Interviewer: What is the target, and where is its site?

Designer: It is a DUF642 domain-containing protein from Cystobacterineae. The site is a tyrosine-rich surface of strands and loops. All structures here, and all judgments of whether a mutation helps, harms or leaves binding alone, are computed rather than measured.

Interviewer: The target sequence is: MRVMEWIRGGVVASLGLMLSACGGPESLDAGEPGELGTAEQGINKVTNSGFEAAPPGSYNYTVLTTGATTLTNWVIGGSIKVMNNSYKTPNSGTKSIDLNGYGAGSIEQTIPTVAGNGYTVRFYVALPPGCTGTRTAQLTYGSSVSSVTNSAPGWTVRTYTFTAATSSTLIKLASTSGGVSCGLAVDDFTVDGP

The starting minibinder, 94 residues long, is: QKPKKVKLPLPKDDPDAKPVPPTEEEKAEIVKAAKKGDYDKVQKIIEKGKKGKLKFDQEEVDKLGLLAKKEGYPINFQLEKDDDGNKVLTLFQK

Structure prediction before any mutation:
Amino acid sequence: MRVMEWIRGGVVASLGLMLSACGGPESLDAGEPGELGTAEQGINKVTNSGFEAAPPGSYNYTVLTTGATTLTNWVIGGSIKVMNNSYKTPNSGTKSIDLNGYGAGSIEQTIPTVAGNGYTVRFYVALPPGCTGTRTAQLTYGSSVSSVTNSAPGWTVRTYTFTAATSSTLIKLASTSGGVSCGLAVDDFTVDGP
Amino acid sequence: QKPKKVKLPLPKDDPDAKPVPPTEEEKAEIVKAAKKGDYDKVQKIIEKGKKGKLKFDQEEVDKLGLLAKKEGYPINFQLEKDDDGNKVLTLFQK
Repeated sequence: MRVMEWIRGGVVASLGLMLSACGGPESLDAGEPGELGTAEQGINKVTNSGFEAAPPGSYNYTVLTTGATTLTNWVIGGSIKVMNNSYKTPNSGTKSIDLNGYGAGSIEQTIPTVAGNGYTVRFYVALPPGCTGTRTAQLTYGSSVSSVTNSAPGWTVRTYTFTAATSSTLIKLASTSGGVSCGLAVDDFTVDGP
Repeated sequence: QKPKKVKLPLPKDDPDAKPVPPTEEEKAEIVKAAKKGDYDKVQKIIEKGKKGKLKFDQEEVDKLGLLAKKEGYPINFQLEKDDDGNKVLTLFQK
């Protein structure tokens, strides 16, 4: 006759985890703008979020194809461009990417996660120079998939949330529009959580 | 190492004409001439459309780069603009 012990044990463990809410709302002055959710809720799990660990900026852009290792920690599918600031002003730093190089391309990382915990995917999108119209991509973030669209020339943010199912989560952004050139421009790709 | 750049003027757009992209044959000739360093020949091929009928946008320039990569040629093609806003084909080695 252990049914009540199971229920109480489960509830106590859950309550104990909620009592770890010392990093929760009571431990924080609500008047701290700019860092409120991100600084207290976790760390960025993506490496090379700004694309700055990349080929040297000797020219306007570098075209990468599948198998390239020069965009550090990003696995490249199809073809992309690494754009230098001489070609497009990035959202931050000196570099950004175009998801279409010699064809539609993708970037991906597999990141460490904690099952049952929440994560925030955040990145900025724009149009590459001289490109017009709507560009699209597919975001894969664990078991979730979303369409990403943009027609604005300047940088705007996109935000997605998910609960991790396992200890290892695939994060992938793949162009779904166009062919050679003129994909979705991307910068400052983060995934924040525990 | 800083790559050497070769800059070739592109025909101006003709607002009264429907632009036509370079043919696959014209692109192959450009890549072949560029591989040999025969930039005068590259310029002559470009100038065949002197009336501004050839379309050289970012897509067509990157298709030259794709063709060069398929041929194993270590040269890049980029579309740039000069100080007056005129289109320029820039060629450089990796």

How do they meet?

Designer: On the binder's third helix, Q58 and D62 make polar contacts, while K63, L66 and K69 rest against the target. Binder Q78, on the second strand, reaches target Y61, and binder P3 and F92 lie against target Y59. Each trial mutates the best design so far, called the parent.

Interviewer: What does Q78N do?

Designer: It ranks far worse than the parent. The glutamine lies against target Y61 and hydrogen-bonds to its backbone. Asparagine keeps the amide but is one carbon shorter, and the variant has no reliable pose. Reach may matter in this parent's arrangement.

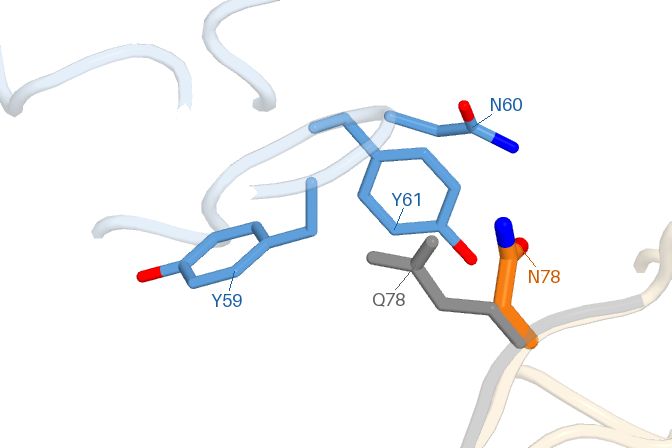
Q78N overlaid on the parent's pose, with the old side chain gray, the new one orange and target Y59, N60 and Y61 blue. The close-ups each come from a single predicted structure, whose polar contacts are dashed; the description keeps to bonds found in a majority of the models.

Interviewer: And D62Y, on the third helix?

Designer: That is predicted to destabilize the complex greatly. The aspartate forms a salt bridge with target K81 and hydrogen bonds with target Y61 and S181. The variant cannot be placed with confidence, plausibly because a bulky, neutral ring cannot replace a compact carboxylate.

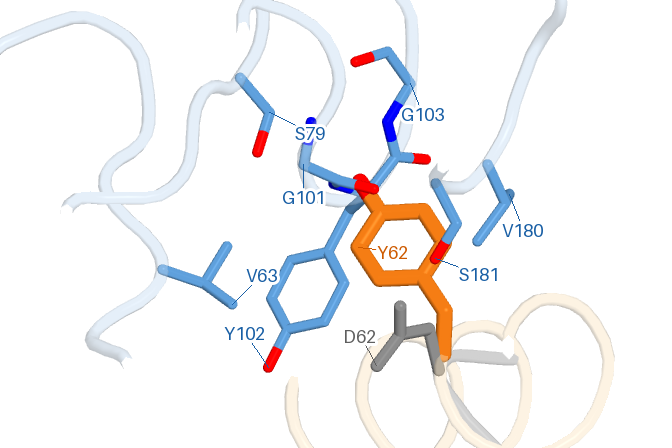
D62Y overlaid on the parent's pose, near target Y102, V180 and S181.

Interviewer: How about E59N+Q78N?

Designer: The pair ranks far lower. Binder E59 only grazes target V180 and S181, and making it shorter and neutral does not rescue Q78N. No dependable pose emerges, so the effect of E59N itself is unclear.

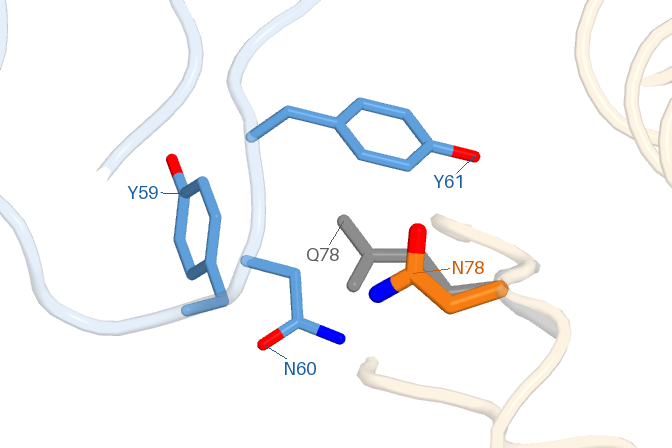
Q78N overlaid on the parent's pose, beside target Y59, N60 and Y61.

Interviewer: What happens with Q78E?

Designer: It is much less likely to bind, by the model, and its placement is uncertain. Glutamate has glutamine's length but adds a negative charge and cannot donate a hydrogen bond, which may cost it the link to the target's Y61 backbone.

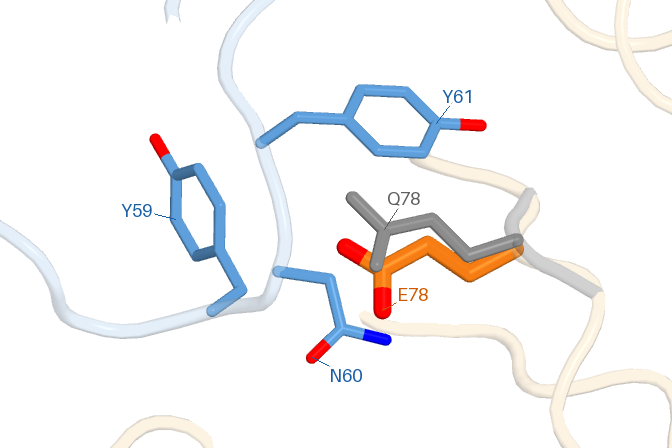
Q78E overlaid on the parent's pose, with target Y59, N60 and Y61.

Interviewer: And D62S+K63R?

Designer: This is expected to be a much weaker binder, with no trustworthy pose. Serine cannot keep the salt bridge to target K81, and arginine enlarges the side chain resting on target V180. The lost charge is a likely cause, but the mutations are not separated here.

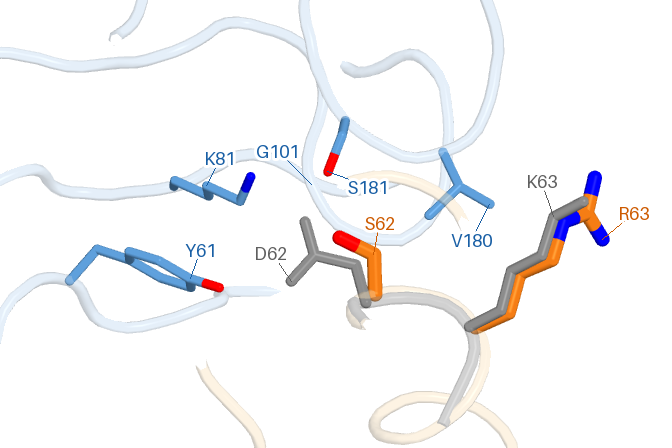
D62S+K63R overlaid on the parent's pose, near target Y61, K81, V180 and S181.

Interviewer: What about Q58V, on the same helix?

Designer: It ranks better and becomes the parent. Glutamine's hydrogen bonds to target Y61 and Y87 give way to valine packing against Y61. Binder D62 now also presses on that tyrosine, and binder L79 gains a backbone hydrogen bond to target N60. A small nonpolar side chain may let the surfaces settle closer.

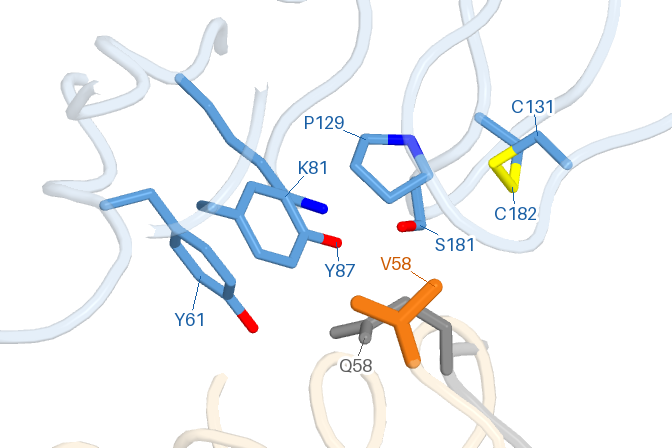
Q58V among target Y61, K81, Y87 and C182.

Interviewer: How does K5R+Q78Y fare?

Designer: It ranks far below the new parent and has no clear docking position. Binder K5, in a loop, lies against target Y59, while binder Q78 bonds to the target's Y61 backbone. Trading that amide for a large ring may disturb the fit, though arginine could contribute.

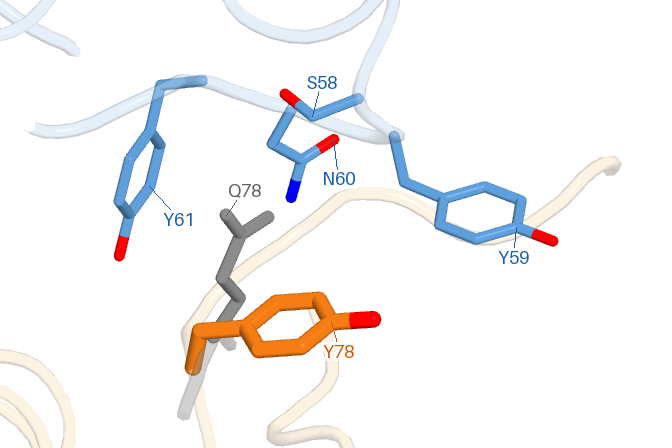
Q78Y overlaid on the parent's pose, alongside target S58 through Y61.

Interviewer: And K5I+K69R+L79I?

Designer: Together they are predicted to destabilize the complex severely. In the parent, K5 meets target Y59, K69 meets target T65 and Y102, and the L79 backbone bonds to target N60. With all these positions altered and no reliable pose, no single mutation can be blamed.

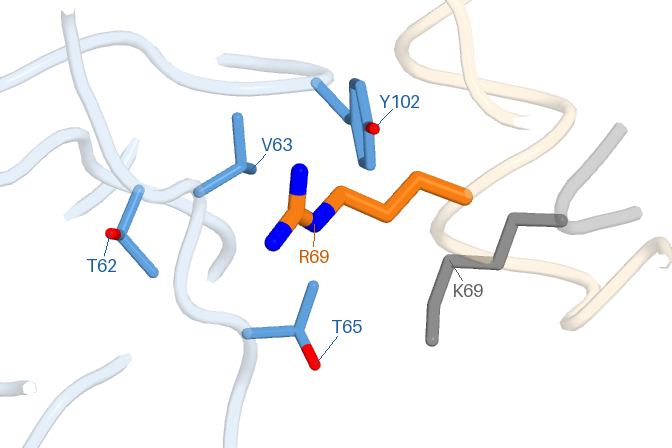
K69R overlaid on the parent's pose, near target T65 and Y102.

Interviewer: What does E80N do on the second strand?

Designer: It ranks far worse. The glutamate only brushes target Y59 and N60, whereas asparagine sits against N60 and hydrogen-bonds to it. That looks like a local gain, so the contacts do not explain the result.

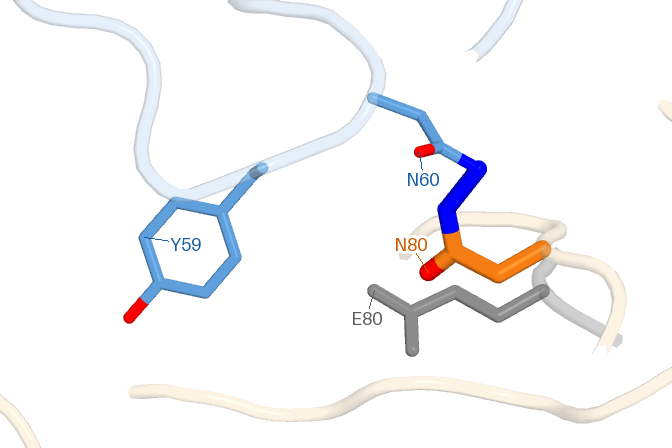
E80N beside target Y59 and N60.

Interviewer: How about K69F+Q78N+L79F?

Designer: This is expected to be a much stronger binder, and all three mutations carry forward. Binder F69 keeps lysine's partners, target T65 and Y102, with a ring that may suit the tyrosine better. Binder N78 hydrogen-bonds to the backbone of target N60 as well as Y61, and the F79 backbone bonds to target Y61 as well as N60. Elsewhere, binder E59 gains contact with target C182 and binder E80 bonds to target N60, while V58 eases off target Y61.

Q78N does badly in the starting design, so its effect appears to depend on its surroundings. Perhaps the strand now sits where a shorter amide fits, but the credit belongs to the combination.

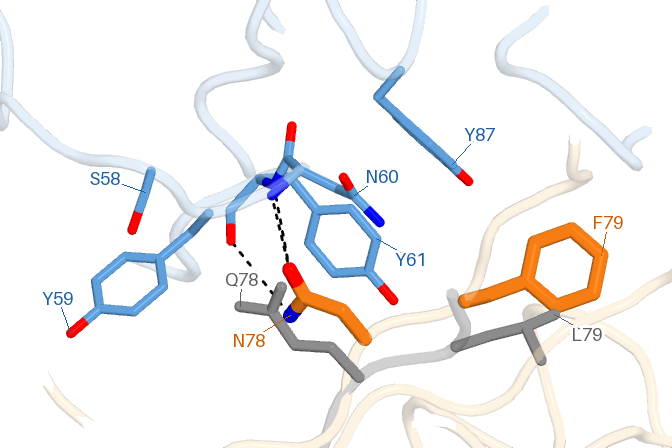
Q78N+L79F with target Y59, N60, Y61 and Y87.

Interviewer: And T90S, on the third strand?

Designer: By the model, it is far less likely to bind. The threonine hardly reaches target N60, yet the serine variant has no dependable pose. The contacts explain little, although threonine's branched side chain may help support the strand.

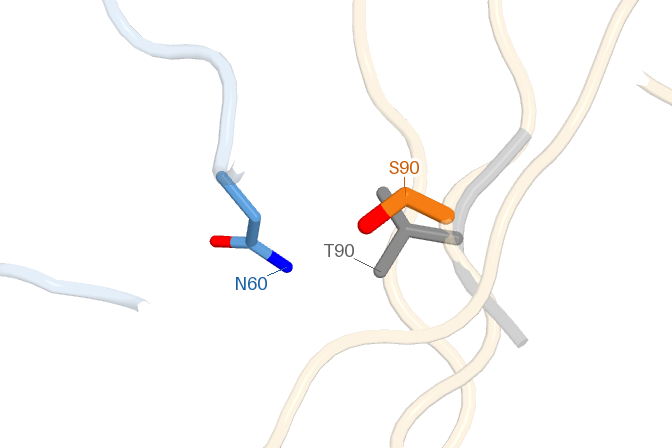
T90S overlaid on the parent's pose, near target N60.

Interviewer: What happens with F69K+F79E+F92Y?

Designer: The variant ranks far lower. Binder K69 still meets target T65 and Y102, and binder Y92 still meets target Y59, but position 79 loses its backbone bond to target Y61. Although binder V58 regains that tyrosine, E59 loses target C182 and E80 its bond to target N60. This suggests a slide back toward the earlier arrangement.

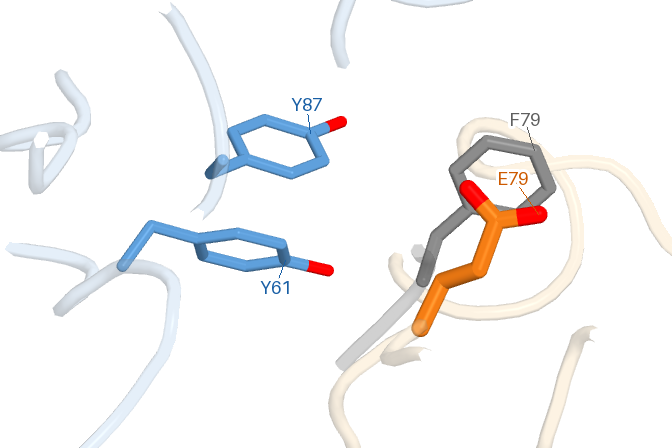
F79E with target Y61 and Y87.

Interviewer: And P3M+V58T+L66F?

Designer: That set is predicted to destabilize the complex substantially. Binder M3 lacks even proline's faint contact with target Y59. Binder T58 adds a hydrogen bond to target Y87, and F66 rests on target Y102 as leucine does. Again E59 loses target C182 and E80 its bond to target N60, hinting at a shifted fit whose cause is not isolated.

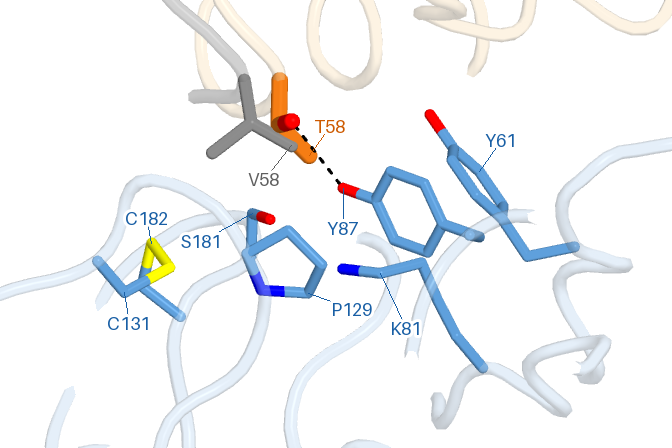
V58T among target Y61, K81, Y87 and C182.

Interviewer: What about D62L?

Designer: A much weaker binder is expected, with no convincing pose. Leucine branches like aspartate but can neither pair with target K81 nor hydrogen-bond to target Y61 and S181 through its side chain. Together with the tyrosine and serine variants, this points to a need for the carboxylate.

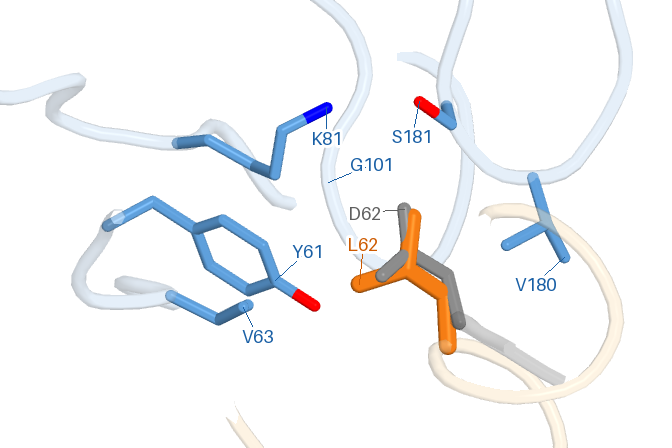
D62L overlaid on the parent's pose, near target Y61, K81 and S181.

Interviewer: How does F56L+E80N fare?

Designer: It ranks higher and becomes the parent. Binder position 56, in a loop, has no consistent target contact before or after. Binder N80 keeps glutamate's packing and hydrogen bond with target N60, and adds contact with target Y87 and a bond to the target's S86 backbone. E80N alone does badly in an earlier parent, so the remodelled strand may now position it better, or F56L may help indirectly.

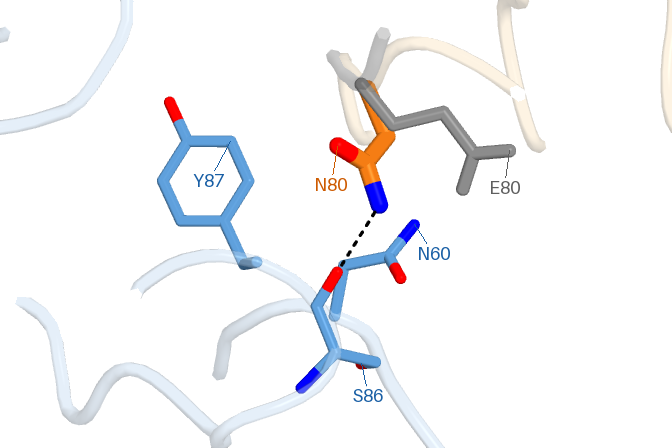
E80N with target N60, S86 and Y87.

Interviewer: And K63N, on the third helix?

Designer: It ranks far worse. Asparagine still touches target V180, binder D62 joins it there, and binder N76 gains a hydrogen bond to target Y59. However, binder K5 leaves that tyrosine and N80 loses its bond to the target's S86 backbone. Lysine's length or charge may help set the orientation of the whole binder.

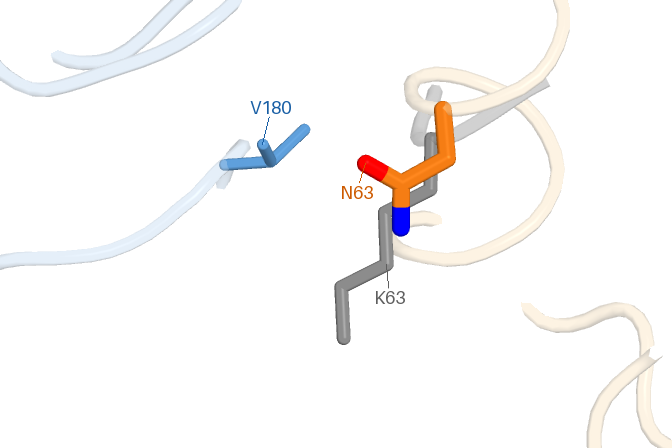
K63N beside target V180.

Interviewer: Which design is best overall?

Designer: The one carrying F56L+Q58V+K69F+Q78N+L79F+E80N. It ranks far better than the start, and its interface is predicted with confidence. Its sequence is: QKPKKVKLPLPKDDPDAKPVPPTEEEKAEIVKAAKKGDYDKVQKIIEKGKKGKLKLDVEEVDKLGLLAFKEGYPINFNFNKDDDGNKVLTLFQK

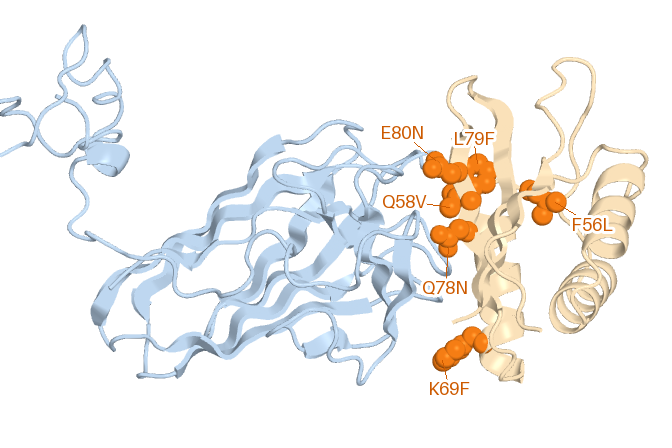
The whole final complex, with the target pale blue, the binder pale orange and side chains that differ from the start as orange spheres.

Interviewer: So what does this target want from a binder?

Designer: On the helix, the predictions favor aspartate at binder position 62, pairing with target K81 and bonding to target Y61 and S181. Around it, they favor a small nonpolar valine at 58 and a long lysine at 63, the latter against target V180. In the best design, binder L66 and F69 also offer nonpolar surfaces to target Y102.

On the second strand, they favor short amides at 78 and 80 flanking phenylalanine at 79, a combination that hydrogen-bonds to target N60, Y61 and S86, largely through backbone atoms. Binder K5 and F92 cover target Y59.

They argue against removing the charge at 62, replacing K63 with asparagine or trimming T90 to serine. They also disfavor either strand asparagine without its accompanying mutations: a new hydrogen bond appears to help only when the rest of the interface fits with it.